Q: The target is the Spirochaetota UPF0235 protein BWX44_01260: MRTPSARLLEHLDILKPALHEEKEGIVLDVYVIPRAPYDSVEGLRDGRILLRVKAAPEKGKANEAVLDLIADYFDIASSNLRILRGHSSKRKSILLQSFRENR

The starting nanobody, numbered sequentially, is: QVQLQESGGGLVQPGGSLRLSCAASGRTSSNNTMSWFRQAPGKEREFVAVASSGGDLIFYADSVQGRFTVSRDDAKNTVYLQMNSLKPEDTAVYYCAIYDPISLFTTLSYWGQGTQVTVSS

Predicted structure:
Amino acid sequence: MRTPSARLLEHLDILKPALHEEKEGIVLDVYVIPRAPYDSVEGLRDGRILLRVKAAPEKGKANEAVLDLIADYFDIASSNLRILRGHSSKRKSILLQSFRENR
Amino acid sequence: QVQLQESGGGLVQPGGSLRLSCAASGRTSSNNTMSWFRQAPGKEREFVAVASSGGDLIFYADSVQGRFTVSRDDAKNTVYLQMNSLKPEDTAVYYCAIYDPISLFTTLSYWGQGTQVTVSS
């Protein structure tokens, strides 16, 4: 396992209902509300982090916005993120691949 | 408010073992995360290991995976680091940290004073 980001370490315990380890790395479960007035990380509900994104739900746009929002929240490069499951669903599983802390 | 006390450091030969302990005193939430960092002379502080409350999630740096084991005794607010198969590159001051999240955006962090580990023949 490469070094987790400082923001992941700092919030690990509060986020752990939505976090789990798979063979490829740490996985974060989210629920996405598209077409929102603003992008935000809203909280934890039913084992998923609630995300609002301004982007439309059309394929690709909401998914790009979700990855950007998570990258910003964890202060990591978006190249260390990809959607494992739920590309066409509001319920998505995001792989947080191994990464080095930049700060 | 929260004080951390590391112990268990010392001088050991390559291939040896040490067990570090870090006890937290003062008020913390039950949701805290405890971790180990280390800093060798002339280098930046680096992550070693982390354990969430209850030990539900545990991660290690690649350089220590398979050699070090982190564990917690939550009743004592204490984290341990069992270090086996020690190498000269493990020589560093080892710091304990506790992260006490108040929200998704705000976390209080507390750091110990560090304990020296020296691996030398």
């Amino acid at each position: 396992m490469r070094t987790p980001s400082a923001r992941l370490l700092e919030h690990l315990d509060i986020l752990k209902p939505a976090l789990h380890e798979e063979k490829e790395g740490i996985v974060l479960d989210v629920y996405v509300i598209p077409r929102a007035p603003y992008d935000s990380v809203e909280g934890l509900r039913d084992g998923r982090i609630l995300l609002r994104v301004k982007a439309a739900p059309e394929k690709g746009k909401a998914n790009e916005a979700v990855l950007d929002l998570i990258a910003d929240y964890f202060d990591i490069a978006s190249s260390n993120l990809r959607i494992l499951r739920g590309h066409s669903s509001k319920r998505k599983s995001i792989l947080l691949q191994s990464f080095r802390e930049n700060r | 408010q929260v004080q951390l006390q590391e112990s268990g450091g010392g001088l050991v030969q390559p291939g040896g073992s040490l067990r570090l302990s870090c006890a937290a005193s003062g008020r913390t939430s039950s949701n805290n995360t405890m971790s180990w960092f280390r800093q060798a002379p002339g280098k930046e502080r680096e992550f070693v290991a982390v354990a969430s409350s209850g030990g539900d999630l545990i991660f290690y740096a690649d350089s220590v995976q398979g050699r070090f084991t982190v564990s917690r005794d939550d009743a004592k607010n204490t984290v341990y680091l069992q270090m086996n198969s020690l190498k000269p590159e493990d020589t560093a001051v080892y710091y304990c940290a506790i992260y006490d999240p108040i929200s998704l955006f705000t976390t209080l962090s507390y750091w110990g004073q560090g304990t020296q580990v020296t691996v030398s023949s």

All structures and outcomes here are computed predictions, judged at the interface, rather than measurements.

What does V50A/D56N do?

A: In CDR2, V50 rests against target L9 and L12, and D56 forms a salt bridge with target K16. The variant underperforms in silico. It cannot be placed reliably, but lost hydrophobic bulk, lost charge or both may be responsible.

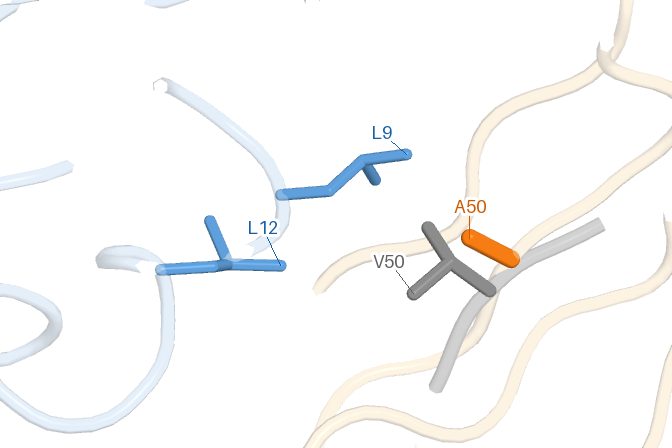
V50A beside target L9 and L12, with the old side chain gray, the new one orange and target residues blue. The close-ups each come from a single predicted structure, whose polar contacts are dashed; a bond that most other predictions lack is treated as absent in the text.

Q: And D56E/L57S?

A: D56 pairs with target K16, while L57 touches target L12, K16 and L19. Predicted binding is weaker. No dependable pose emerges; since glutamate keeps the charge, losing leucine's nonpolar surface is a plausible cause.

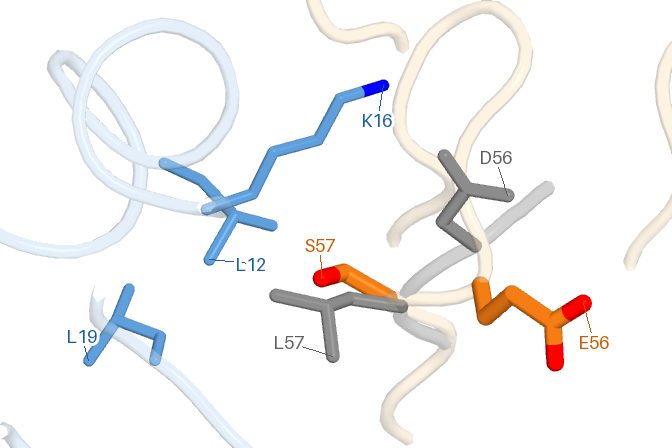
D56E/L57S laid onto the template's pose, near target L12, K16 and L19.

Q: What about D56L/P101A?

A: D56 has its salt bridge, and P101 in CDR3 lies against target I14. The pair is predicted to impair binding. Leucine cannot pair with a charge, but the geometry is uncertain and neither substitution can be blamed alone.

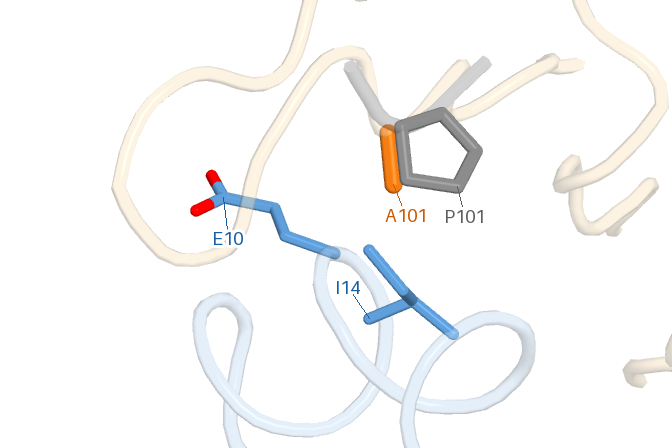
P101A with target E10 and I14.

Q: How does S52T/P101A fare?

A: S52 in CDR2 only grazes target L12, D13 and K16, and P101 meets target I14. This variant outperforms the starting design in silico and becomes the template. T52 packs against target L12 and D13, perhaps helped by its extra methyl group, while A101 still reaches I14. Nearby, binder N32 gains a backbone hydrogen bond to target D13, and binder T33 shifts its bond from the backbone of target D13 to that of L9.

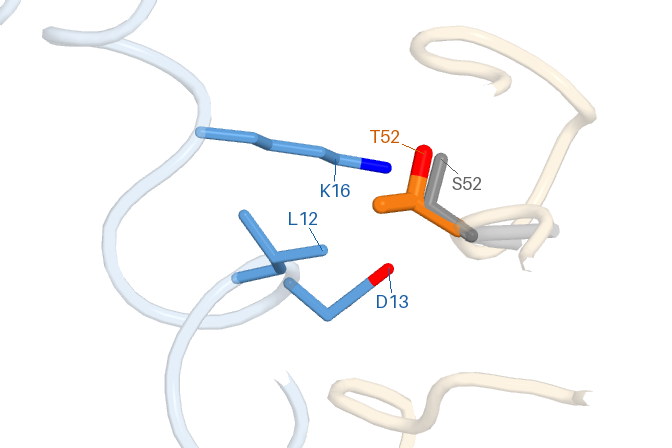
S52T with target L12, D13 and K16.

Q: What happens with N31D/T33D?

A: In CDR1, N31 now touches target I14, and T33 bonds to the backbone of target L9. Predicted binding is far weaker, with no trustworthy pose. Two new carboxylates probably suit this helix poorly, since it already carries the acidic target residues E10 and D13.

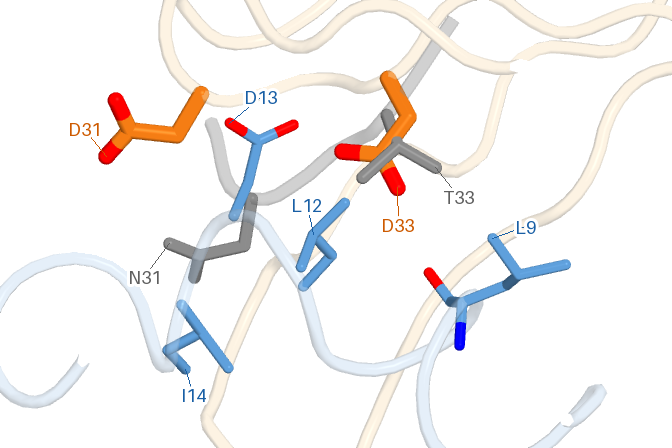
N31D/T33D with target L9, L12, D13 and I14.

Q: And F105H/S109T?

A: In CDR3, F105 leans on target Y73, and S109 has no consistent partner. The variant is more likely to bind, by the model, and is the new template. H105 hydrogen-bonds to the backbone of target V41, while T109 just brushes target E10. Binder T107 also regains a bond to that glutamate's backbone. A ring able to hydrogen-bond may help, though the substitutions are not tested separately.

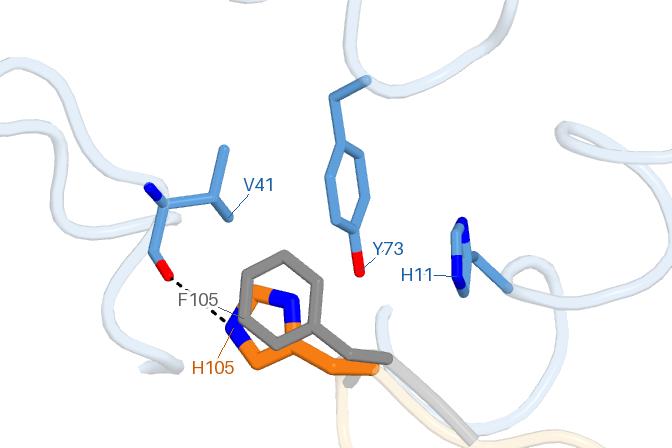
F105H with target H11, V41 and Y73.

Q: What does N31Y/T33R do?

A: N31 contacts target I14, and T33 now only skims target L9, L12 and D13. The variant underperforms badly in silico. Its placement is unresolved, but two bulky side chains may crowd CDR1 against the helix.

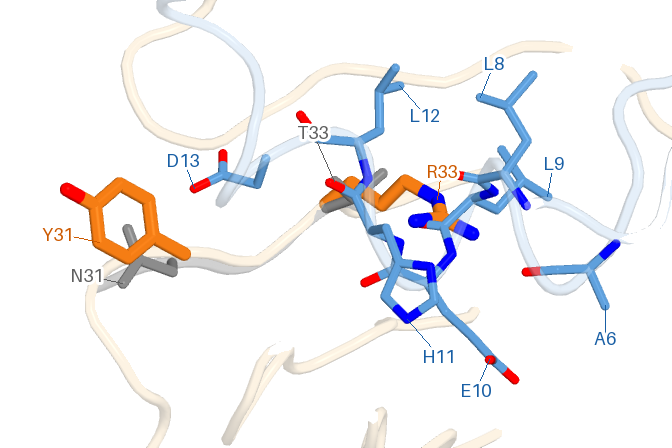
N31Y/T33R laid onto the template's pose, near target L9, E10, L12 and D13.

Q: How about N31I/T107M?

A: N31 meets target I14, while T107 touches target E10 and bonds to its backbone. Predicted binding is about the same, so the template stays. I31 contacts target D13 and I14, and M107 contacts target E10 and H11. The added packing may offset the lost hydrogen bond.

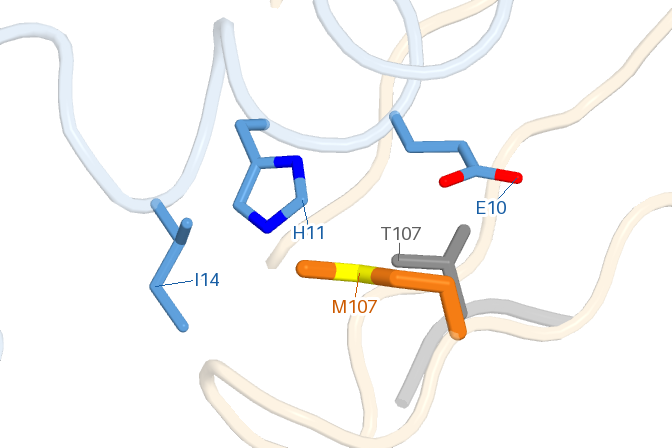
T107M with target E10, H11 and I14.

Q: And T52H/I58V?

A: In CDR2, T52 sits against target L12 and D13, whereas I58 hardly reaches target E21. By the model, this variant is much less likely to bind. There is no reliable structure to inspect, but histidine may be too large for the space threonine fills.

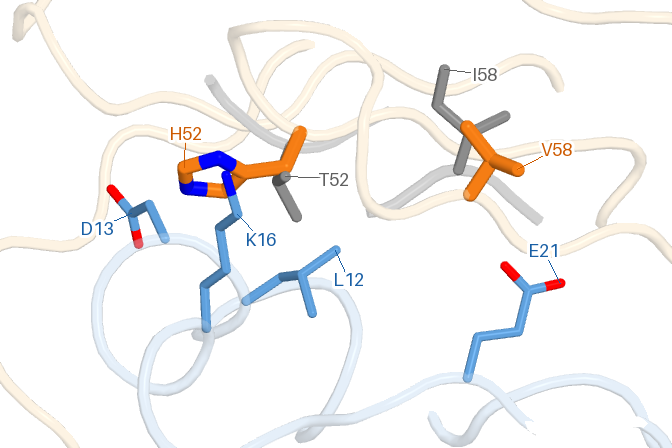
T52H/I58V with target L12, D13, K16 and E21.

Q: What comes of L57I/T107D?

A: L57 touches target L12, K16 and L19, and T107 bonds to the backbone of target E10. These substitutions are predicted to impair binding. I57 keeps K16 and L19 but loses L12, and D107 puts a negative charge close to target E10. Repulsion is a likely contributor, alongside looser packing on target I14.

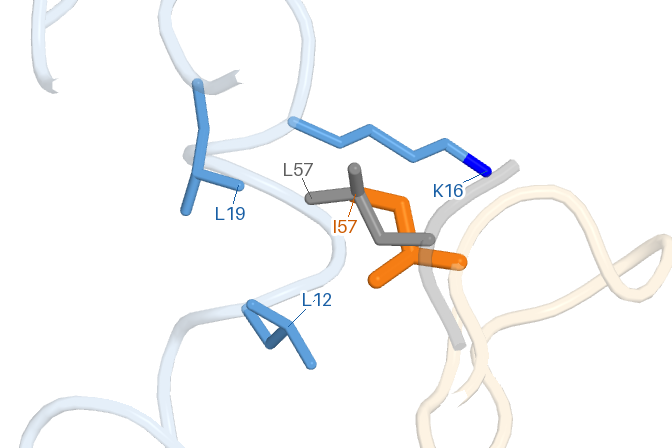
L57I with target L12, K16 and L19.

Q: What about S53W/Y99H?

A: S53 in CDR2 hydrogen-bonds to target D13 and K16 through both side chain and backbone. Y99 in CDR3 covers target L9 and E10. The variant underperforms in silico. H99 keeps the same partners, but W53 retains only the backbone bonds, suggesting that serine's hydroxyl matters.

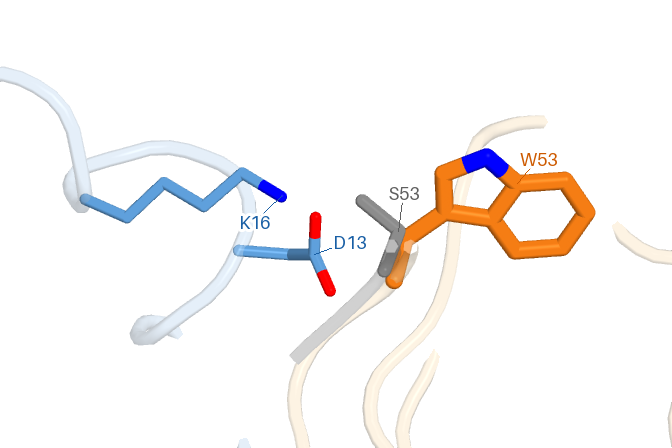
S53W with target D13 and K16.

Q: And S30Y/S53N?

A: S30 in CDR1 makes only glancing contact with target D13, while S53 bonds to target D13 and K16. Predicted binding is weaker. Y30 remains peripheral, and N53, although polar, makes only the backbone bonds. This again points to the fit of serine's short hydroxyl side chain.

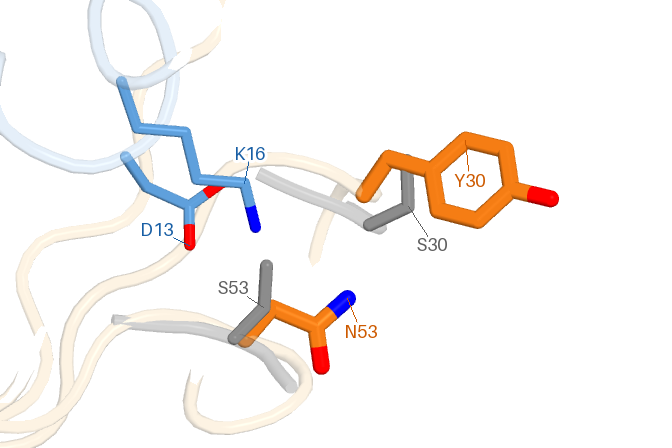
S30Y/S53N with target D13 and K16.

Q: How does Y99E/S103V fare?

A: Y99 lies over target L9 and E10, and S103, also in CDR3, grazes target I14. The pair is predicted to impair binding severely, and no clear pose results. Glutamate plausibly removes aromatic cover from target L9 while bringing like charge toward E10.

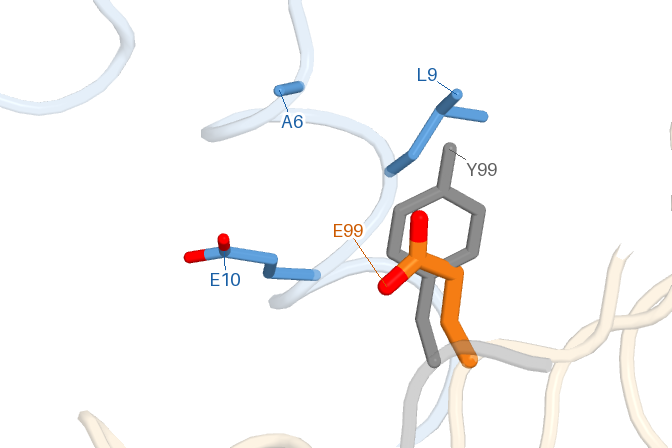
Y99E with target A6, L9 and E10.

Q: What does V50M/T107A do?

A: V50 contacts target L9 and L12, and T107 both touches target E10 and bonds to its backbone. The variant outperforms the template in silico and replaces it. M50 keeps both leucines, and A107 still touches E10 without the hydrogen bond. Binder F59 trades target L12 for target F99, while binder T52 and L57 lose target L12 and K16, respectively. The longer methionine may fill the hydrophobic patch better, but the contacts alone do not explain the gain.

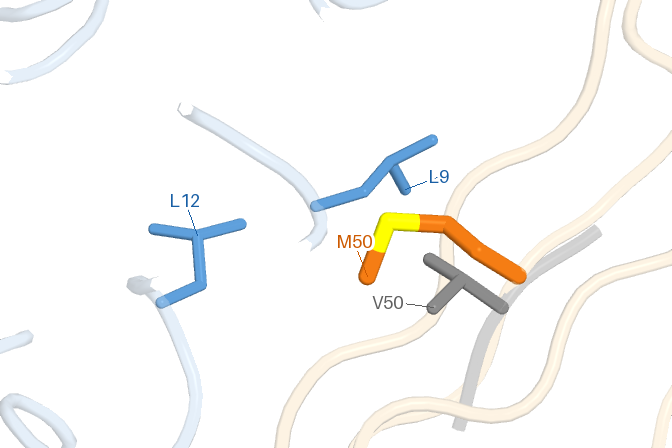
V50M with target L9 and L12.

Q: And S53D/L104Y?

A: S53 bonds to target D13 and K16. L104 in CDR3 nestles among target I14, L15, E42 and G43, its backbone bonding to target H11 and Y73. Predicted binding is far weaker, and the pose is uncertain. Aspartate may repel target D13, and tyrosine may overfill leucine's niche.

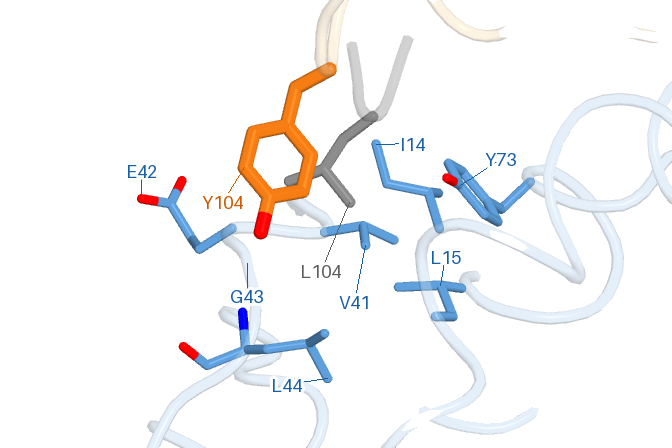
L104Y laid onto the template's pose, near target I14, L15, E42, G43 and Y73.

Q: What about D56E/L57M?

A: D56 forms its salt bridge with target K16, and L57 touches target L19. The variant performs about equally in silico, leaving the template unchanged. E56 only brushes target K16 and E21, while M57 reaches target L19 and I26. Extra hydrophobic contact may compensate for the lost salt bridge.

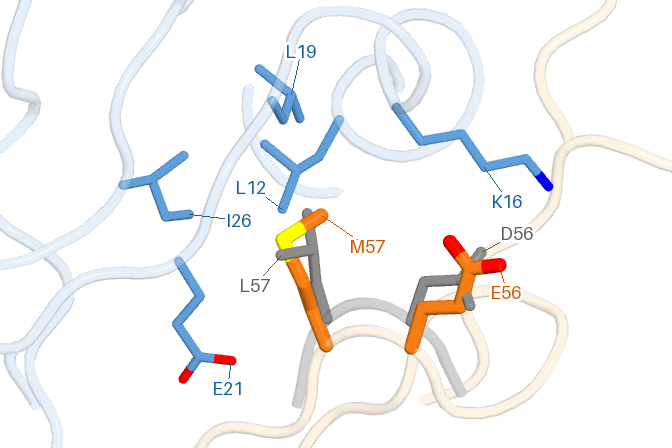
D56E/L57M with target L12, K16, L19, E21 and I26.

Q: Which design is best overall?

A: The one carrying V50M/S52T/P101A/F105H/T107A/S109T. It far outperforms the starting design in silico, although its interface is predicted with only moderate confidence.

Its sequence is: QVQLQESGGGLVQPGGSLRLSCAASGRTSSNNTMSWFRQAPGKEREFVAMATSGGDLIFYADSVQGRFTVSRDDAKNTVYLQMNSLKPEDTAVYYCAIYDAISLHTALTYWGQGTQVTVSS

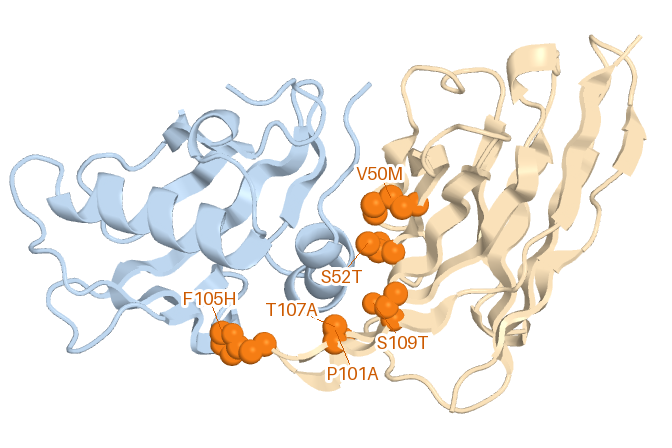
The final complex, with the target pale blue, the binder pale orange and side chains that differ from the start as orange spheres.

Q: What does this target want from a binder?

A: The predictions favor nonpolar cover for the target's helical L9, L12, I14 and L15. On the binder, that means methionine at 50, tyrosine at 99, alanine at 101 and leucine at 104, supported by framework F37 and F47. They also favor a hydrophobic binder residue at 57, against target L19.

For the polar contacts, they favor binder S53 bonding to target D13 and K16, a compact threonine at 52, and histidine at 105 reaching the backbone of target V41. Binder D56 pairs with target K16, though glutamate is tolerated alongside M57. Position 107 does not appear to need its hydrogen bond.

The predictions disfavor variants with new acidic side chains near target E10 and D13, at binder 31, 33, 53, 99 or 107. They also disfavor those with much bulkier residues at 33, 52, 53 or 104, or small ones at 50 or 57. Because every variant carries two substitutions, these single-position preferences remain inferences.